Student: How does an antibody grip a surface where greasy and charged side chains sit close together? That is the problem posed by this muconolactone isomerase domain-containing protein from Bacteroidota.

The target sequence, possibly a single domain, is: MNRIAVLITMHFDNSKGNFEELRQKEMAHIMNWKENELLDGFFIKSDKDGAMIIFKNIPLQDVVKKVEALPFYPYMQEVRYLNFDKIF

The starting antibody Fv is: VH: QVQLQQSGDDLVKPGASVKLSCKASGYDFTSSYMDWIKQRPGQGLEWIGRINPLIISTYYNEIFKGKATLTVDISSSTAYIQLSSLSSEDSAVYFCARQRPPRGYFEYWGQGTSVTVSS VL: DIQMTQSPASLSASVGETVTITCRTSGDVAMFLAWYQQKQGKSPQLLVYNSDTLADGVPSRFSGSGSVTQYTLKISSLQPEDFGNYYCQHGQQEPWTFGGGTKVEIK

Folding the sequences together gives this model.
Amino acid sequence: MNRIAVLITMHFDNSKGNFEELRQKEMAHIMNWKENELLDGFFIKSDKDGAMIIFKNIPLQDVVKKVEALPFYPYMQEVRYLNFDKIF
Amino acid sequence: QVQLQQSGDDLVKPGASVKLSCKASGYDFTSSYMDWIKQRPGQGLEWIGRINPLIISTYYNEIFKGKATLTVDISSSTAYIQLSSLSSEDSAVYFCARQRPPRGYFEYWGQGTSVTVSS
Amino acid sequence: DIQMTQSPASLSASVGETVTITCRTSGDVAMFLAWYQQKQGKSPQLLVYNSDTLADGVPSRFSGSGSVTQYTLKISSLQPEDFGNYYCQHGQQEPWTFGGGTKVEIK
Repeated sequence: MNRIAVLITMHFDNSKGNFEELRQKEMAHIMNWKENELLDGFFIKSDKDGAMIIFKNIPLQDVVKKVEALPFYPYMQEVRYLNFDKIF
Repeated sequence: QVQLQQSGDDLVKPGASVKLSCKASGYDFTSSYMDWIKQRPGQGLEWIGRINPLIISTYYNEIFKGKATLTVDISSSTAYIQLSSLSSEDSAVYFCARQRPPRGYFEYWGQGTSVTVSS
Repeated sequence: DIQMTQSPASLSASVGETVTITCRTSGDVAMFLAWYQQKQGKSPQLLVYNSDTLADGVPSRFSGSGSVTQYTLKISSLQPEDFGNYYCQHGQQEPWTFGGGTKVEIK
């Protein structure tokens, strides 16, 4: 079964915006995707400077559009999209 | 050491088409948007459009729709711009530039290609 | 589209002076604003992004500031290599647009 992993690195400068407001709006998107069964995982890096999002059941073009619509997208330093075949 | 190496300058006749290239090295070609910017002699900068090599999607500045066509060859890590129906207004230096993800900031630029349209 | 009005169009200054260039936007660009330097016959070089963040290798005499619709590039203690053209550009939403440019000349 095909999966798309999105690997994100991010740097947020608290002087440039309200981190908590953006975080809550971001989580609303993530939870909506989870509720629509579009996610197979969501991981936040231990040092809080990035995340990994695993999408299922949608094509790469739609994954790119969804990630680019995230409130934190303007602060992402690198975004990588990797295709995987899920074995178990 | 990101590098964007553009094709050589062109002298072309009105009404013709030209295709310019931008060869990228030093990074994963599909990891960033590639943008094209026009500069007429003694003038400012105009954004033409961008292409996402990962999904082969394009977005054009409205004023360049029908004038410019952006493509890529992923196997050679090369972006292209084709300019059609050339007129004197198209005489300019054309730059390719890699976006600094994720916004349209241009951290890396090619050296520019001068296109001169003459009768 | 967001229009960018850059002022002054040109200025003359001596080495060691401090100069200020202003960029006014027709809509809120939420601090997604960049400044470029372009020497004659060369490609533009990114100086500042996100309104006030210096790009790698840019001397600290360059500084950016501003918010909403008004942004400023300041060059403190002007050096001979700082003469050239400067452009602002917004990164809020496509299309990306540039200011008309400011020519900084030696007095």

Tutor: It has to cover the greasy parts while offering partners to any polar groups it buries. Every structure and binding outcome here is a computed prediction, not a measurement. Numbering runs sequentially along each chain, rather than following an antibody scheme.

At the start, heavy Leu54 and Ile55 cover a largely hydrophobic patch around target Leu60, and heavy Tyr33 hydrogen-bonds to target Glu68. Heavy Pro102, heavy Arg103 and light Phe32 gather around target Pro74, while light Asp52 forms a salt bridge with target Lys16. This design is our first incumbent, the best so far, against which a variant is judged.

Student: Could heavy Y33K, L54F, I55H and R100Q give a tighter hold on the target?

Tutor: No, a far looser one is predicted, with no reliable placement on the target. In the incumbent, heavy Leu54 lies against target Leu60 and Tyr81, and heavy Ile55 against target Leu60, Gln61 and Val64. Rings may fit that patch poorly, but heavy Tyr33 and Arg100 change too, so blame cannot be assigned.

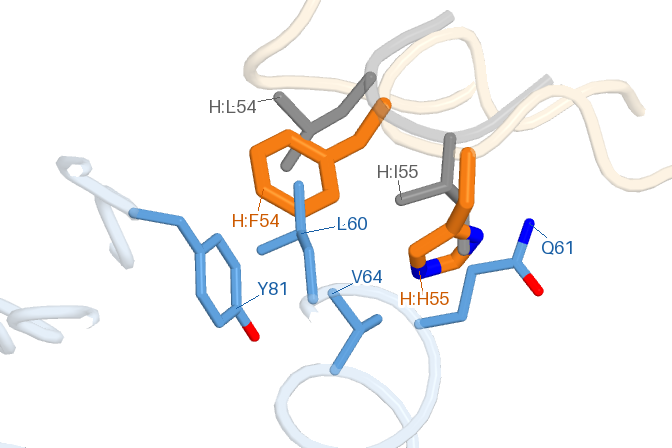
Heavy L54F and I55H, laid onto the incumbent's pose near target Leu60, Gln61, Val64 and Tyr81, with old side chains gray, new ones orange and target residues blue. Each close-up shows one of several predicted models, with close polar atoms joined by dashes; the text follows the consensus of the predictions, so the two can differ.

Student: How does heavy Y33R, I55T and Q99R with light F32L fare?

Tutor: Far worse in the prediction, which finds no convincing pose. Threonine makes heavy 55 smaller and more polar beside target Leu60 and Val64, while the aromatic rings facing target Glu68 and Pro74 disappear. Any of these could matter.

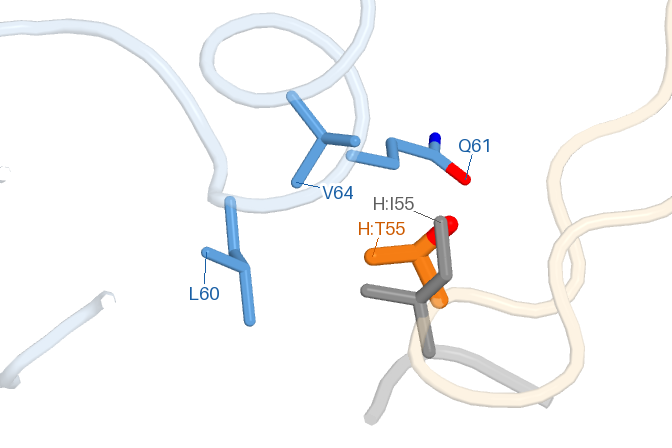
Heavy I55T beside target Leu60, Gln61 and Val64.

Student: True or false: heavy Y33S with P102I changes binding very little.

Tutor: False; predicted binding deteriorates sharply, and the pose becomes uncertain. Serine is probably too short to reach target Glu68 as tyrosine does. Branched isoleucine may also sit badly where proline meets target Tyr73, Pro74 and Met76.

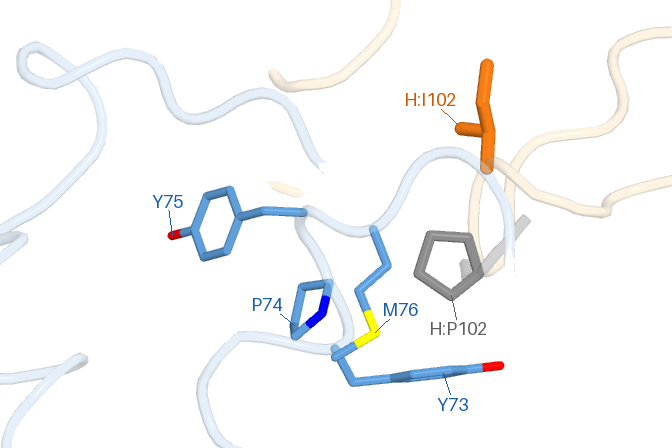
Heavy P102I laid onto the incumbent's pose, near target Tyr73, Pro74, Tyr75 and Met76.

Student: Is heavy S31Q with P102G something I'd regret ordering?

Tutor: No, predicted binding improves greatly, and this becomes the incumbent. Heavy Ser31, in CDR-H1, has no lasting contact, whereas the longer glutamine rests against target Arg80 and hydrogen-bonds to the backbone of target Tyr81. Heavy Asp28 also gains a salt bridge with that arginine. Heavy Gly102 only grazes target Tyr73 and Pro74, so dropping proline costs packing but may let CDR-H3 relax. The edits' shares cannot be separated.

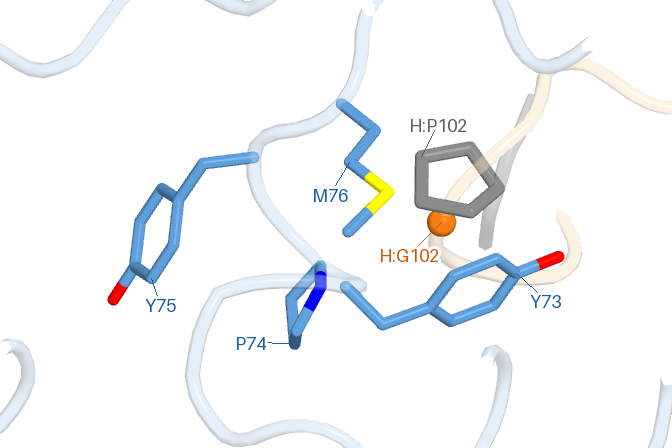
Heavy P102G beside target Tyr73, Pro74, Tyr75 and Met76.

Student: Could heavy S57D with P101G tighten the hold?

Tutor: No, the modelled hold is much looser, with no settled pose. Heavy Pro101's contact with target Gln77 is given up, and a negative charge appears at heavy 57, which has no regular target contact in the incumbent. The contacts don't reveal which matters.

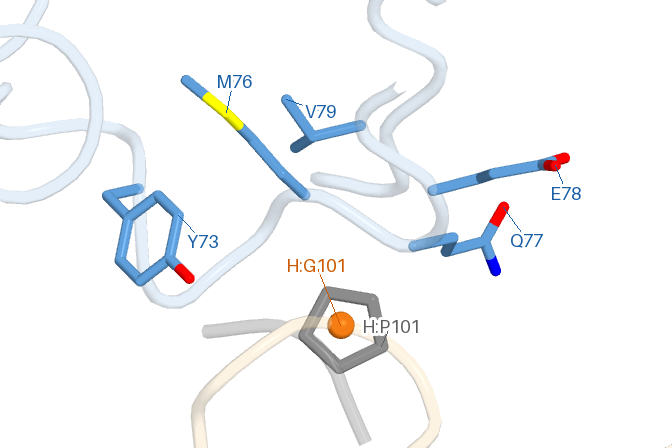
Heavy P101G near target Tyr73, Met76, Gln77, Glu78 and Val79.

Student: How do heavy D28T and Q31S fare?

Tutor: Much worse, as predicted, with no dependable placement. Threonine cannot form the salt bridge with target Arg80, and serine probably falls short of target Tyr81's backbone. Heavy Gly102 is still present, which suggests that these CDR-H1 contacts matter as a pair.

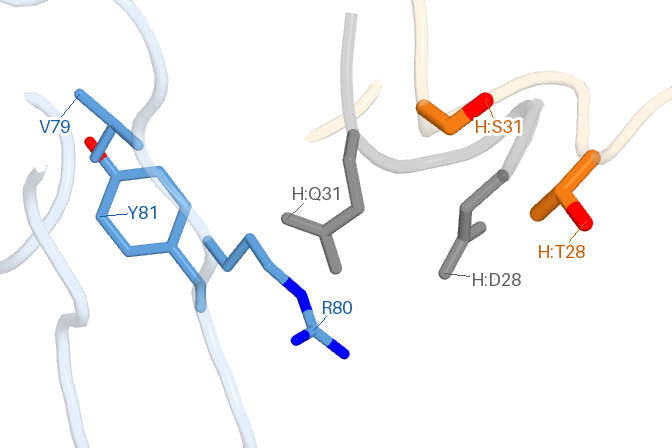
Heavy Q31S and D28T near target Val79, Arg80 and Tyr81.

Student: True or false: heavy G102W with light D52Q makes little difference.

Tutor: False; computed binding falls steeply and the pose is unresolved. Tryptophan puts the largest side chain where glycine had none, possibly crowding target Tyr73 and Pro74. Glutamine meanwhile removes the charge that pairs with target Lys16.

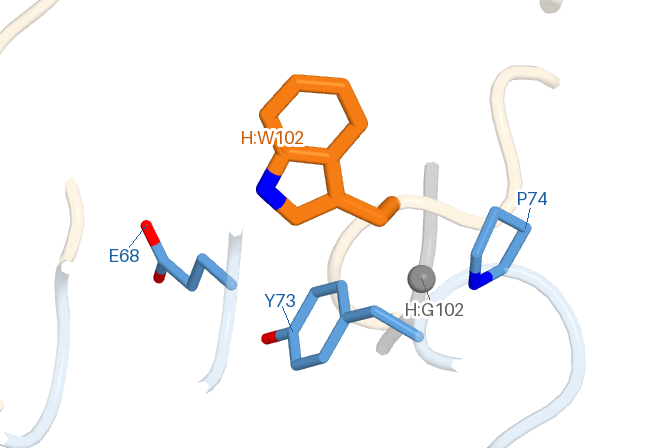
Heavy G102W near target Glu68, Tyr73 and Pro74.

Student: Would I regret ordering light F32M with T53D?

Tutor: Probably; predicted binding gets far worse, without a trustworthy pose. Flexible methionine replaces the ring lying on target Pro74. Aspartate at light 53, which only brushes target Lys16, looks like a sensible charge match, so the contacts leave the loss largely unexplained.

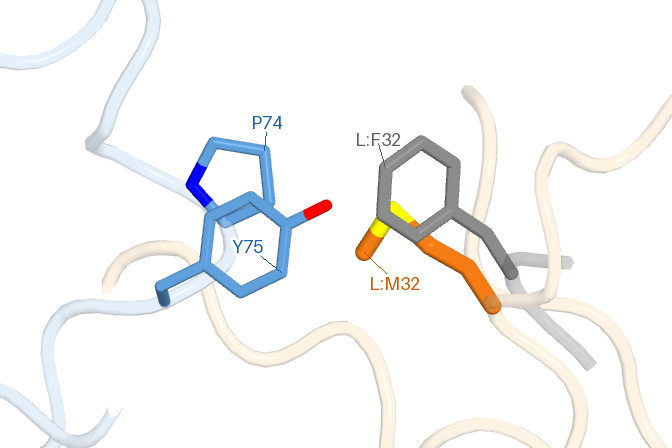
Light F32M beside target Pro74 and Tyr75.

Student: Could heavy Y33H with R103V hold the target more tightly?

Tutor: No, the expected hold is far weaker, and no clear pose emerges. Heavy Tyr33 both leans on target Glu68 and hydrogen-bonds to it; histidine may lack the reach. Valine likewise shortens heavy 103, whose arginine lies against target Pro74.

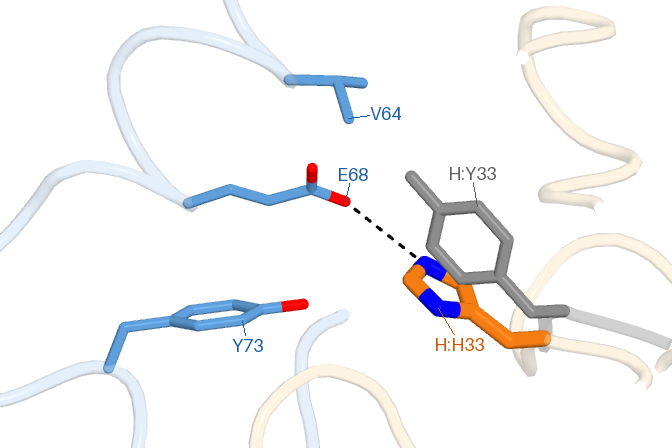
Heavy Y33H near target Val64, Glu68 and Tyr73.

Student: How does heavy D28G, Y33Q and P101F with light N50L compare?

Tutor: It is predicted to fare far worse, with its placement in doubt. It gives up the charge facing target Arg80 and the tyrosine facing target Glu68, adds bulk near target Gln77, and alters a faint contact with target Pro74. No single cause stands out.

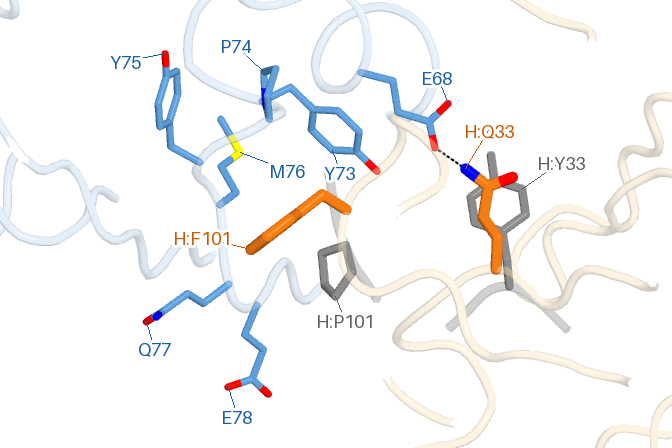
Heavy P101F and Y33Q near target Glu68 and the stretch from Tyr73 to Glu78.

Student: True or false: heavy P101G with G104P leaves binding much the same.

Tutor: False; predicted binding improves, giving a new incumbent. Heavy Gly101 merely skims the target, but heavy Pro104 rests on target Pro74, where glycine had no steady contact. Heavy Arg103 moves from target Pro74 to Gln77, heavy Arg100 forms a salt bridge with target Glu78, and heavy Gly102 makes a backbone-to-backbone hydrogen bond with target Met76. Relocating the rigid proline seems to reshape CDR-H3. P101G also appears in the unfavorable pairing with heavy S57D, so context evidently matters.

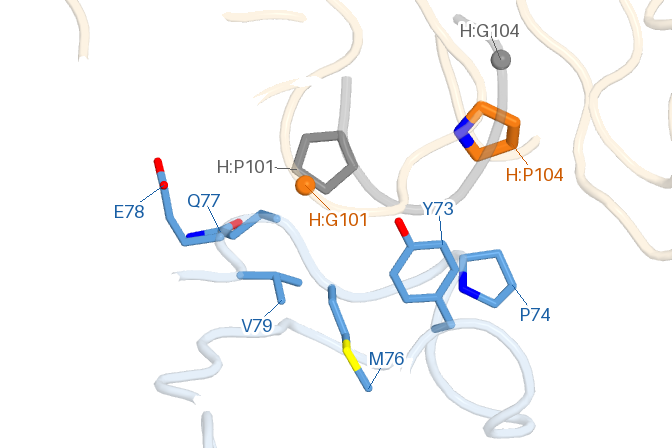
Heavy P101G and G104P near target Tyr73, Pro74 and the stretch from Met76 to Val79.

Student: Would I regret heavy G101L with light F32L, Q93E and E94L?

Tutor: No, modelled binding improves, and this takes over as incumbent. Heavy Leu101 nestles against target Val79 and Tyr81, hydrophobic contact that glycine cannot supply. Target Tyr73 gains hydrogen bonds with heavy Tyr33 and the heavy Gly102 backbone, and heavy Arg103 bonds to target Gln77's backbone, though heavy Tyr33 stops leaning on target Glu68.

Light Leu32 covers target Pro74 and Tyr75 as phenylalanine did, while light 93 and 94 have no steady contact before or after. Heavy Leu101 is a plausible contributor, but no variant isolates it.

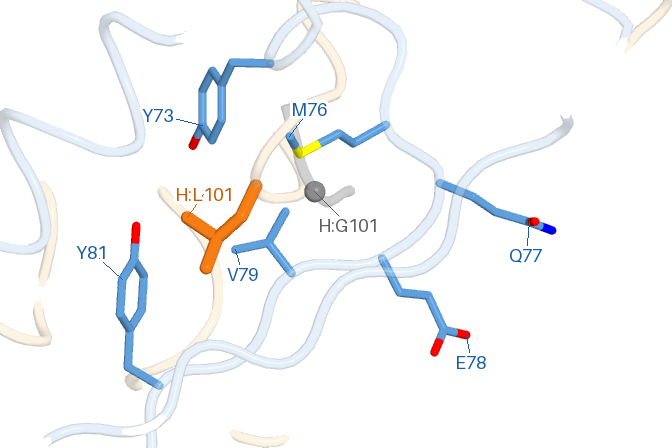
Heavy G101L near target Tyr73, Met76, Gln77, Glu78, Val79 and Tyr81.

Student: Could heavy Y33R, R100I and P104I with light D52S strengthen the grip?

Tutor: No, the predicted grip is far looser. Heavy Arg33 makes a salt bridge with target Glu68 but lacks tyrosine's bond to target Tyr73. Heavy Ile104 still touches target Pro74, and heavy Leu101 gains a backbone bond with target Val79. However, the salt bridges to target Glu78, Lys16 and Arg80 all vanish, plausibly outweighing those gains.

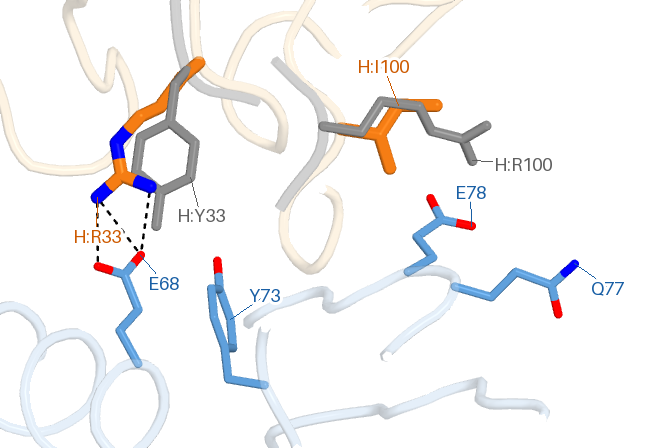
Heavy Y33R and R100I near target Glu68, Tyr73, Gln77 and Glu78.

Student: How does heavy G102S with light L32Y fare?

Tutor: Far worse, by the prediction. Serine touches target Tyr73 and Met76 and bonds to the latter's backbone, but the hydrogen bonds made by glycine's own backbone are gone. Light Tyr32 keeps its packing and bonds to target Tyr75, while light Ala30's backbone loses its bond to that residue. Side-chain bonds may be poor substitutes for backbone ones here.

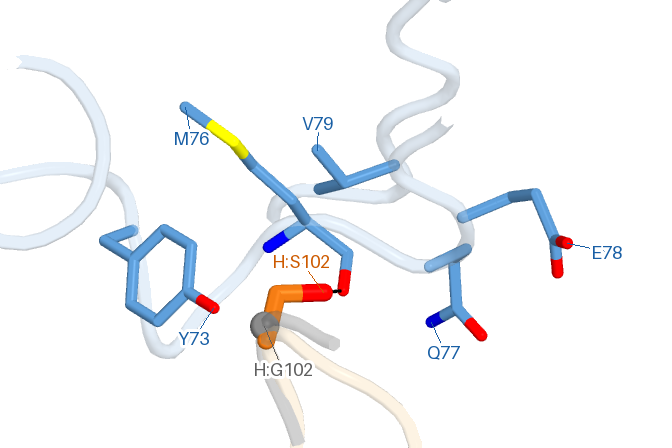
Heavy G102S near target Tyr73, Met76, Gln77, Glu78 and Val79.

Student: True or false: heavy D28M, Y33W and L101P with light L32I barely affect binding.

Tutor: False; expected binding drops heavily, with no credible pose. Methionine lacks the charge for target Arg80, tryptophan lacks tyrosine's hydroxyl, and proline probably cannot reach target Val79 and Tyr81 as leucine does. Isoleucine also alters the shape facing target Pro74, and the effects are entangled.

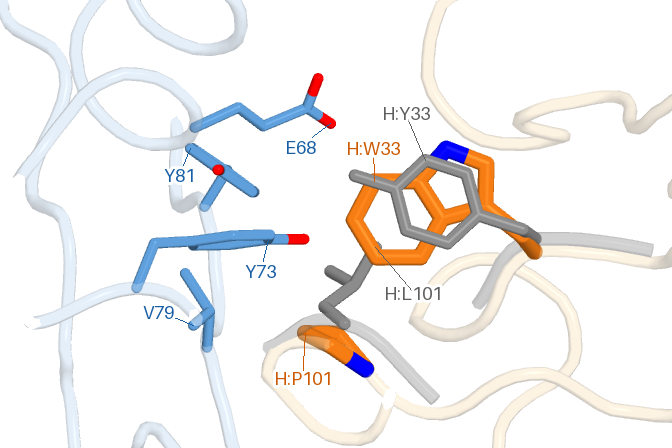
Heavy L101P and Y33W near target Glu68, Tyr73, Val79 and Tyr81.

Student: Is heavy L101G with G102N an order I'd regret?

Tutor: Probably; computed binding is much worse. Heavy 101 loses its packing on target Val79 and Tyr81. Heavy Asn102 touches target Tyr73, Met76 and Val79, but without glycine's backbone bonds. Heavy Tyr33, Arg100 and Arg103 also lose their links to target Tyr73, Glu78 and Gln77, respectively. The loop seems to need its bulk at heavy 101 rather than 102.

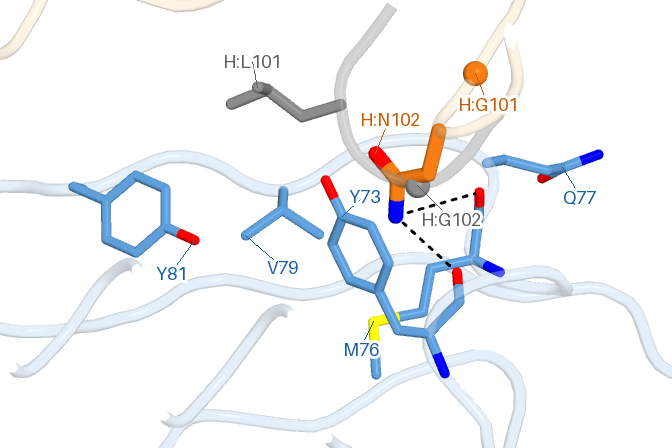
Heavy G102N and L101G near target Tyr73, Met76, Gln77, Val79 and Tyr81.

Student: Could heavy R100A with light A30L give a tighter hold?

Tutor: No, the predicted hold is looser. Light Leu30 keeps the backbone bond to target Tyr75, but heavy Ala100 loses the salt bridge with target Glu78. Heavy Gly102 and Arg103 also lose their bonds to the backbone of target Met76 and Gln77, so heavy Arg100 may help position the loop.

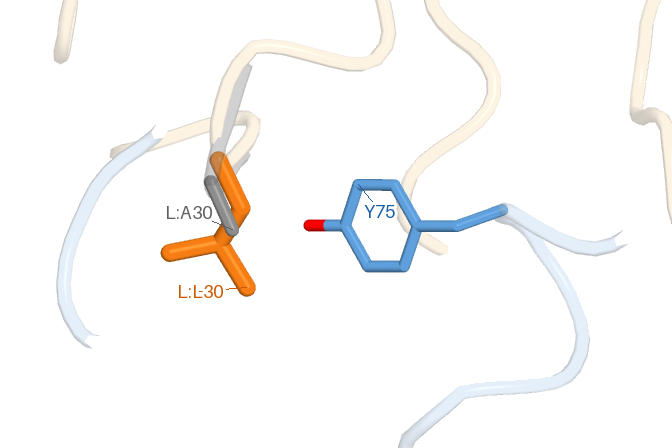
Light A30L beside target Tyr75.

Student: Which design comes out best overall?

Tutor: The one carrying heavy S31Q, P101L, P102G and G104P with light F32L, Q93E and E94L. It is predicted to bind far better than the start, with a confidently modelled interface.

Its sequence is: VH: QVQLQQSGDDLVKPGASVKLSCKASGYDFTQSYMDWIKQRPGQGLEWIGRINPLIISTYYNEIFKGKATLTVDISSSTAYIQLSSLSSEDSAVYFCARQRLGRPYFEYWGQGTSVTVSS VL: DIQMTQSPASLSASVGETVTITCRTSGDVAMLLAWYQQKQGKSPQLLVYNSDTLADGVPSRFSGSGSVTQYTLKISSLQPEDFGNYYCQHGQELPWTFGGGTKVEIK

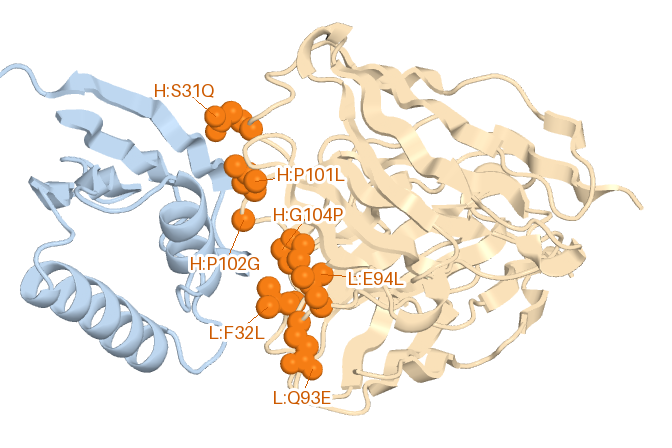
The whole final complex, with the target pale blue, the binder pale orange and side chains that differ from the start as orange spheres.

Student: What does this target want from a binder?

Tutor: The predictions favor a CDR-H3 that lies closely along target Tyr73 to Tyr81. That means arginine at heavy 100 for target Glu78, leucine at heavy 101 for target Val79 and Tyr81, and glycine at heavy 102 so the backbone can approach. Heavy Arg103 reaches target Gln77, and heavy Pro104 covers target Pro74.

Around that loop, they favor heavy Asp28 and Gln31 at target Arg80 and Tyr81, heavy Tyr33 linking target Glu68 and Tyr73, and light Asp52 opposite target Lys16. Aliphatic side chains suit heavy 54 and 55, by target Leu60, and light 32, by target Pro74 and Tyr75.

They disfavor a side chain at heavy 102, replacing heavy Tyr33, and neutralizing the salt bridges. Since the edits always come in groups, these preferences are firmer for the combination than for any single residue.